The target is a DUF4168 domain-containing protein from Hymenobacter, possibly just one domain of it.

Target sequence: MTLKPLLLVAGLLAATAPSFAQTTPAAVAAATQTREMAERLKLNEAQYIRLLRVNRTRLDRQQEIELANKTNPARRSTLLAELQGQYEQECSRILSPSQLSQLQQDGSLPTGVANGNG

Starting antibody Fv, numbered sequentially along each chain: VH: QVHLVQSGAEVKEPGSSVTVSCKASGGSFSKNAISWVRQAPGQGLEWMGGINPKEDLVTSAQRFQGRVTFTADESTTTVYMDLSSLRSDDTAVYYCARDFSDGKRPYRGLFFGALGSWGQGTLVTVSS VL: EIVMTQSPATLSLSSGERATLSCRASRSVKKYLAWYQQKPGQAPRLLIYDASKLATGFSARFAGSGSGTEFTLTISSLQSEDSAIYYCQQSKFIASITFGQGTKVEIK

Predicted structure:
Amino acid sequence: MTLKPLLLVAGLLAATAPSFAQTTPAAVAAATQTREMAERLKLNEAQYIRLLRVNRTRLDRQQEIELANKTNPARRSTLLAELQGQYEQECSRILSPSQLSQLQQDGSLPTGVANGNG
Amino acid sequence: QVHLVQSGAEVKEPGSSVTVSCKASGGSFSKNAISWVRQAPGQGLEWMGGINPKEDLVTSAQRFQGRVTFTADESTTTVYMDLSSLRSDDTAVYYCARDFSDGKRPYRGLFFGALGSWGQGTLVTVSS
Amino acid sequence: EIVMTQSPATLSLSSGERATLSCRASRSVKKYLAWYQQKPGQAPRLLIYDASKLATGFSARFAGSGSGTEFTLTISSLQSEDSAIYYCQQSKFIASITFGQGTKVEIK
């Protein structure tokens, strides 16, 4: 779905190109984290694109959970643990076993969730 | 090699808008991000922002937010930069530049990094 | 915002001398540092990426080094065609990519 500004149109619609939404702080953080993963794990293009989407979703959802549960630490902790499990599952579907093993050595990323080879 | 070919020079009134186009020459639309960089006469380089249409990744430098818009048309392999509310200190050469990948890490061109291929530049003059 | 500071502002040397250009980042940019060469009336050309990797089309007389906050571009034997302005650029922080102000290299 691409709208193109038409330079030849001198009418009322010439300046109304579709605008892309400014990338949010969470999306910038996701891009930064995914770039660091790509460098360390030597991701191919498909892995990079898929993980970028996973990280965008994860960071957006994490912020939602934290805001909605500011005064309920038990529920916040439960929801964040579920989110972490979902993230680990997605990573295991995208990364090779050797990449996943290397990722787990940092302790800041998914640990040991297997979802077949793939 | 991919060449980036930009639209021609423009002379604009203060308060108006300008659109600069950047077409990938050579027939294939790059998956690499495209950045926009401007250079006022006698001044250094200033990154404005960029777009990667394959990833819906659009960002702009904070000083241009609200005034700059980036769009892309994959069918014509062209990206566009629209700058509105022009003022005299917007007089500059505007470059598009394609993110660099050295072939060993093809993912590098999918995020904003080093700028490998540059367009020829488009002079935009805003009358004082 | 990450400020990139280059020194000197102008470097005036004889042909054959060794040129050393410095670039300092206000915060660590790790190895996400590039150098560009710009001649009058031309677009910049990518010279160095990842702090130390030489771009295609440049002589091995150009070498980049450094990481973190301190970076150096060295031209081992200055040639007349090396007269240009050189810019460093950080890309560690993708929402706020920034360039240094440039170092002009002149041949006496």

Every structure and every effect on binding described here comes from computation rather than experiment.

Round 1 makes heavy P106E+Y107Q and light I94Y. Heavy P106 rests against target E45, and light I94 against target V28. Heavy Y107 lies among target A38, E39, L43 and Y48 and hydrogen-bonds to the A38 backbone. With these edits applied, predicted binding is reduced, and the starting design remains the incumbent. The variant cannot be placed reliably. Losing a well-nested ring and putting a glutamate beside target E45 are both plausible costs.

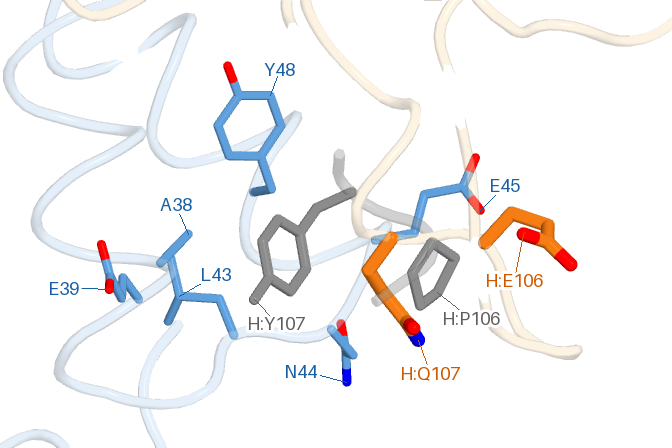
Heavy P106E+Y107Q near target A38, E39, L43, E45 and Y48, with old side chains gray, new ones orange and target residues blue. Here and below, any dashes link polar atoms that lie close in one sampled model; the text counts only contacts that most of the models share.

Round 2 makes heavy V58I and light F93Q. Heavy V58, in CDR-H2, touches target F20 and pairs its backbone with target T23, while light F93 only grazes target R35. According to the prediction, this variant binds better, and it becomes the incumbent. Heavy I58 keeps the backbone bonds and meets target A21, light Q93 has no lasting contact, and light I94 picks up target A31. Closer nonpolar packing may help, though neither edit can be credited alone.

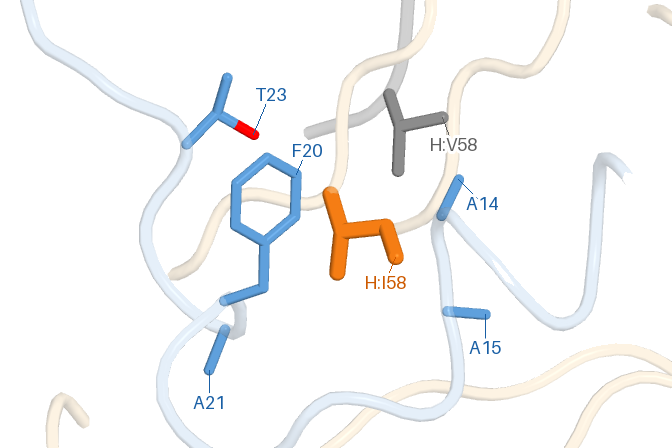
Heavy V58I beside target F20, A21 and T23.

Round 3 makes heavy F112M and light Y32V. Both old rings brush target R35, and the tyrosine also skims target E36 and E39. The modelled interaction loses strength against the incumbent. Heavy M112 settles against R35, but light V32 hardly reaches it. The binder moves, separating heavy I58 from target A21 and heavy Y107 from target E39. The rings may help seat the antibody despite their faint contacts.

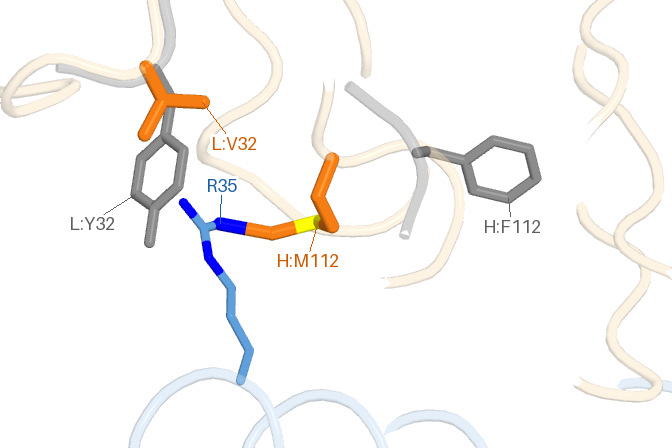
Heavy F112M and light Y32V around target R35, with the old binder laid onto the new pose.

Round 4 makes heavy F111H and light I94R. Heavy F111 lies against target R35 and Y48, and light I94 against target A31 and R35. The result is a large predicted loss of affinity, with no dependable binding geometry. Both edits make a nonpolar contact polar, and the new arginine could also repel target R35.

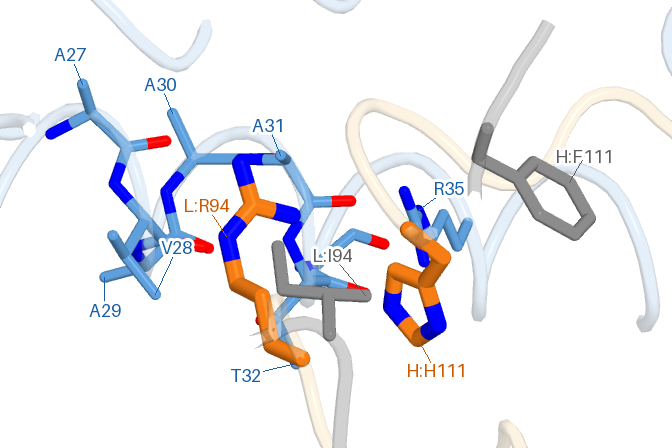
Heavy F111H and light I94R near target V28, A31, T32 and R35, with the variant laid onto the earlier design's pose.

Round 5 makes heavy I58K and light Y32W+I94D. Heavy I58 contacts target A21 and T23, light Y32 skims target R35, E36 and E39, and light I94 meets target A31 and R35. This variant is expected to associate far less readily than the incumbent, and its placement is again uncertain. Charges at two hydrophobic positions are a likely burden, although the bulky tryptophan could contribute too.

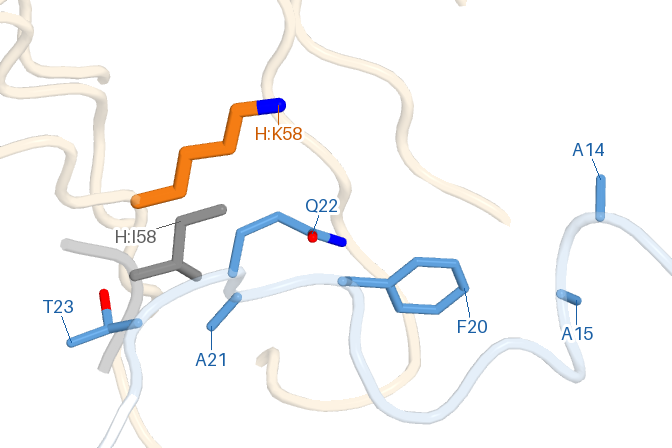
Heavy I58K beside target F20, A21, Q22 and T23.

Round 6 makes heavy L57V+I58Y+F111L. Heavy L57 touches target T23, heavy I58 holds target A21 and T23, and heavy F111 spans target R35 and Y48. With these applied, binding is presumably maintained in the model, and the incumbent stays. The binder repositions, with heavy Y58 spreading across target F20, A21 and Q22 and V57 still touching T23. Heavy L111 retains only R35, and heavy Y107 leaves target A38 and E39. Gains on the target's loop may offset losses on its helices.

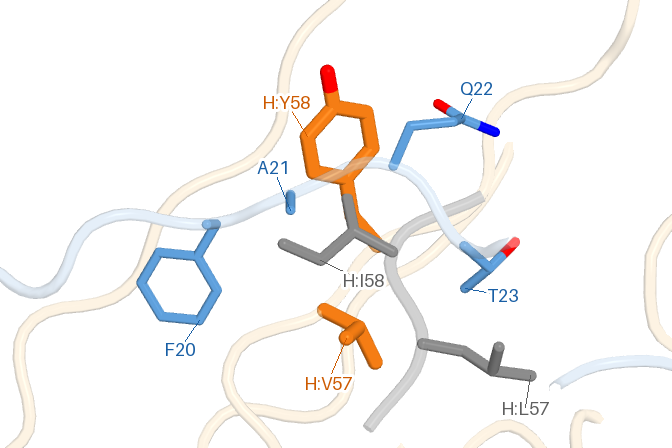
Heavy L57V+I58Y along target F20, A21, Q22 and T23, with the old binder laid onto the new pose.

Round 7 makes heavy K104D+R108K and light I97L. Only heavy R108 has a steady contact, a salt bridge to target E39. These edits leave predicted binding about where it was and are not kept. Although the binder shifts, heavy K108 preserves the bridge and the other two positions remain unengaged. Either positive side chain appears able to serve E39.

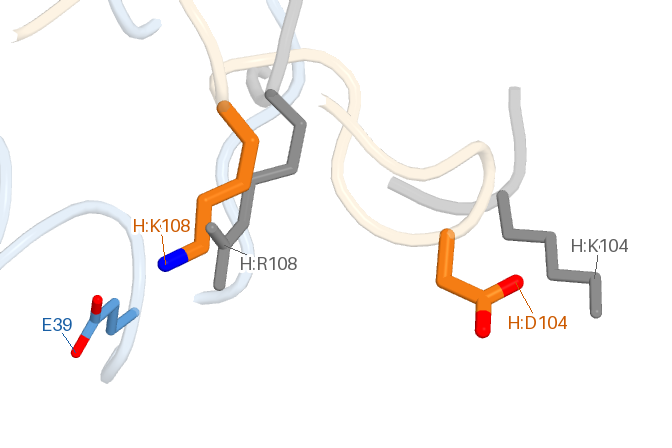
Heavy K104D+R108K shown with target E39.

Round 8 makes heavy E55A+F111L. Heavy E55 hydrogen-bonds to target Y48, leans on L52 and bonds to R56 through its backbone. Heavy F111 sits against target R35 and Y48. According to the prediction, the variant binds better, making it the new incumbent. Heavy A55 keeps only the backbone bond, while L111 keeps both partners. As the binder resettles, heavy D56 bonds to target R56 and heavy L110 reaches target I49. Removing a charge beside nonpolar L52 may help, but that edit is not tested alone.

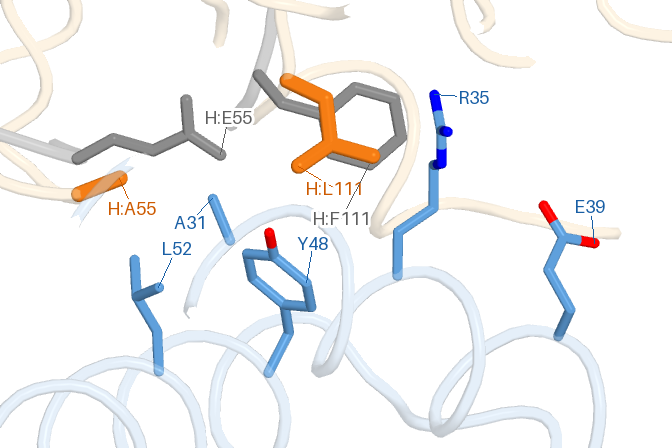
Heavy E55A+F111L among target A31, R35, E39, Y48 and L52.

Round 9 makes heavy I58L+Y107W+L111I. Heavy I58 now touches target F20 and bonds to T23. Heavy Y107 contacts target A38, E39 and Y48, with a hydrogen bond to E39, and heavy L111 meets target R35 and Y48. The modelled interaction gains strength, and all three edits carry forward. Heavy W107 gives up the hydrogen bond but extends to R35, I111 trades Y48 for target A31, and L58 covers both F20 and A21. Together they probably fit the surface more fully, with the broad indole lying along the nonpolar stems of charged side chains.

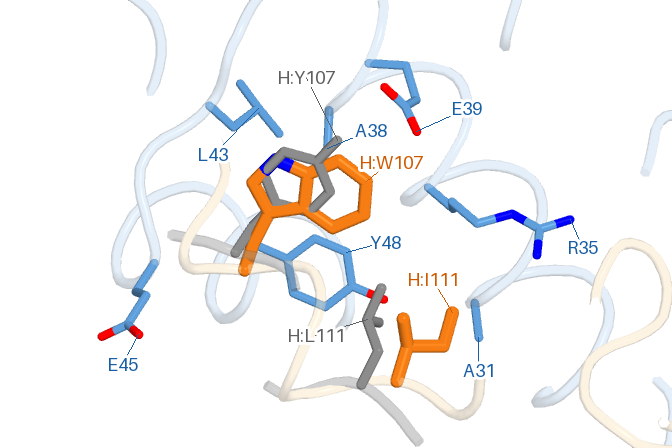
Heavy Y107W+L111I among target A31, R35, A38, E39 and Y48.

Round 10 makes heavy K54L+L58I. Heavy K54 grazes target I49 and R53, while heavy L58 covers target F20 and A21 and bonds to T23. Predicted affinity comes out about level, so the incumbent stands. Heavy L54 makes firmer contact with I49, whereas I58 loses A21 but keeps the backbone bonds. These small changes may cancel, or may each matter little.

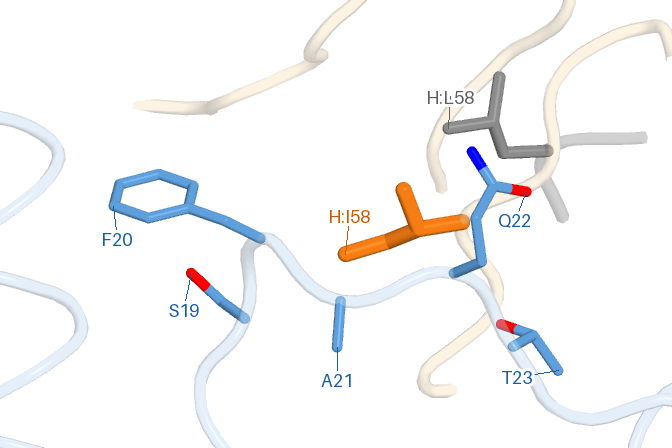
Heavy L58I beside target F20, A21 and T23.

Round 11 makes heavy A55L+L58A. Heavy A55 offers only a backbone bond to target R56, and heavy L58 engages target F20, A21 and T23. The variant is expected to associate about as readily as the incumbent and is set aside. Heavy L55 adds packing against target I49 and L52, while A58 loses F20 and A21 yet still bonds to T23. One leucine may compensate for the other, or the backbone may do most of the work at heavy 58.

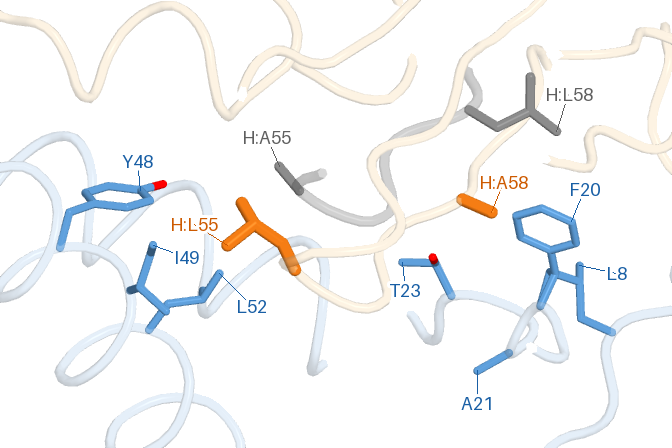
Heavy A55L+L58A with target F20, A21, T23, I49 and L52.

Round 12 makes heavy N52R and light Y32R. Heavy N52 brushes target F20, and light Y32 rests on target R35 and hydrogen-bonds to E36. With this pair applied, predicted binding is greatly reduced. Light R32 forms a salt bridge with target E39 but brings its charge close to R35, while heavy R52 only skims target Y48, I49 and L52. Heavy R108 loses its bridge to E39, and heavy L58 its backbone pairing with target T23. Repulsion and a disturbed CDR-H2 could both be responsible.

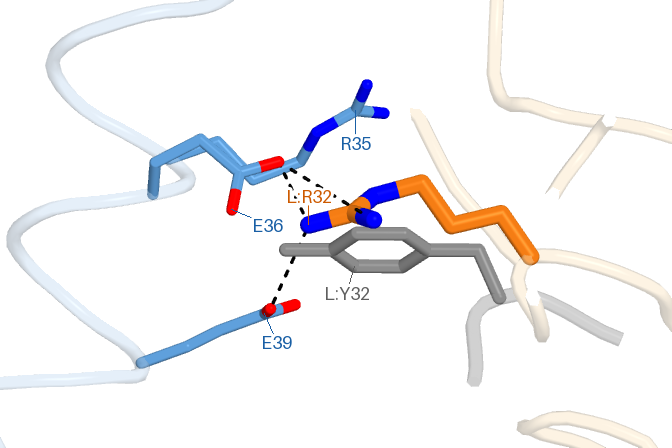
Light Y32R near target R35, E36 and E39.

Round 13 makes heavy P53L+I111T. Heavy P53 touches target F20, and heavy I111 touches target A31 and R35. These edits hardly move predicted binding, and the incumbent is unchanged. Heavy L53 keeps F20, and T111 keeps only R35. Heavy L57 and light I94 take up contact with A31, which may explain why the smaller, more polar threonine is tolerated.

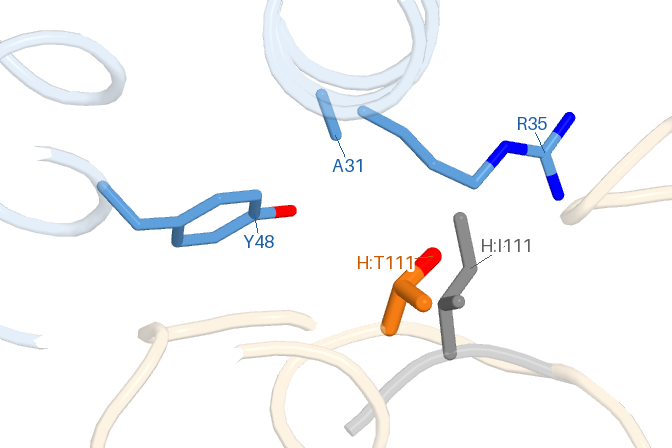
Heavy I111T near target A31, R35 and Y48.

Round 14 makes heavy N52S+K54L+L115F. Heavy N52 grazes target F20, K54 grazes target I49 and R53, and L115 has no steady partner. According to the prediction, the variant binds much like the incumbent, which stays. Heavy L54 just reaches I49, while S52 and F115 make no lasting contact, suggesting that these positions are peripheral. Heavy R108 loses its bridge to target E39 without evident cost.

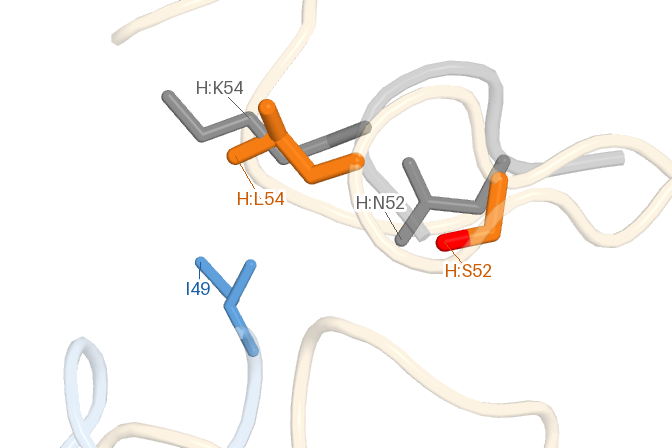
Heavy N52S+K54L shown with target I49.

Round 15 makes heavy P106S and light S91Y. Heavy P106 rests against target E45, and light S91 bonds through its backbone to target R35. The modelled interaction keeps roughly the incumbent's strength, and the edits are not adopted. Heavy S106 loosens its contact, while light Y91 retains the backbone bond. Heavy R105 and R108 both release target E39, but light K31 and Y32 engage it instead, which may make up the difference.

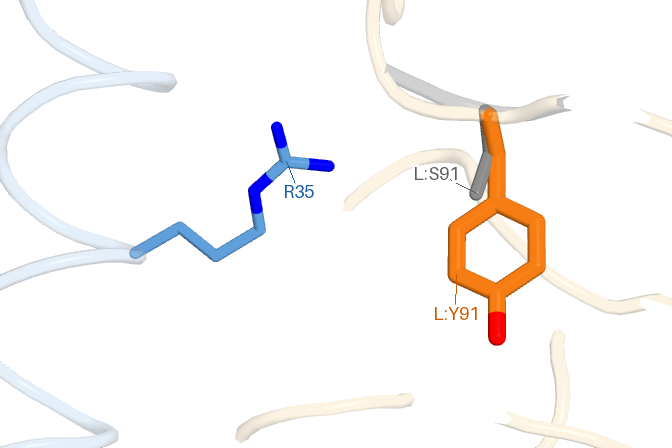
Light S91Y beside target R35, with the old binder laid onto the new pose.

The best design overall is the one from round 9, carrying heavy E55A+V58L+Y107W+F111I and light F93Q relative to the start. It is predicted to bind far better than the starting antibody, with moderate confidence in the modelled interface.

Final sequence: VH: QVHLVQSGAEVKEPGSSVTVSCKASGGSFSKNAISWVRQAPGQGLEWMGGINPKADLLTSAQRFQGRVTFTADESTTTVYMDLSSLRSDDTAVYYCARDFSDGKRPWRGLIFGALGSWGQGTLVTVSS VL: EIVMTQSPATLSLSSGERATLSCRASRSVKKYLAWYQQKPGQAPRLLIYDASKLATGFSARFAGSGSGTEFTLTISSLQSEDSAIYYCQQSKQIASITFGQGTKVEIK

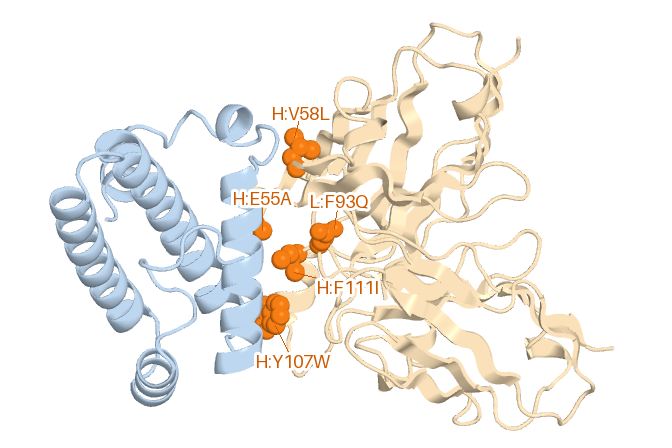
The whole final complex, with the target pale blue, the binder pale orange and side chains that differ from the start as orange spheres.

The predictions favor a binder that holds both the target's helices and its F20 to T23 loop. On the helices, they favor a large aromatic at heavy 107, against target R35, A38, E39 and Y48, supported by aliphatic side chains at heavy 110 and 111. On the loop, they favor backbone pairing between heavy 58 and target T23, with an uncharged side chain such as leucine facing F20 and A21. Alanine or leucine suits heavy 55, whose backbone bonds to target R56.

The favored light chain keeps tyrosine at 32, isoleucine at 94 and backbone bonds from 91 and 92 to target R35. Positive side chains around the interface meet target E36, E39 and E45, although the partner for E39 appears interchangeable.

The predictions argue against charge at heavy 58 or light 94, another positive charge beside target R35, and loss of the ring at heavy 107 or light 32. Each warning comes from a variant with several edits, so it marks a risk rather than a proven cause.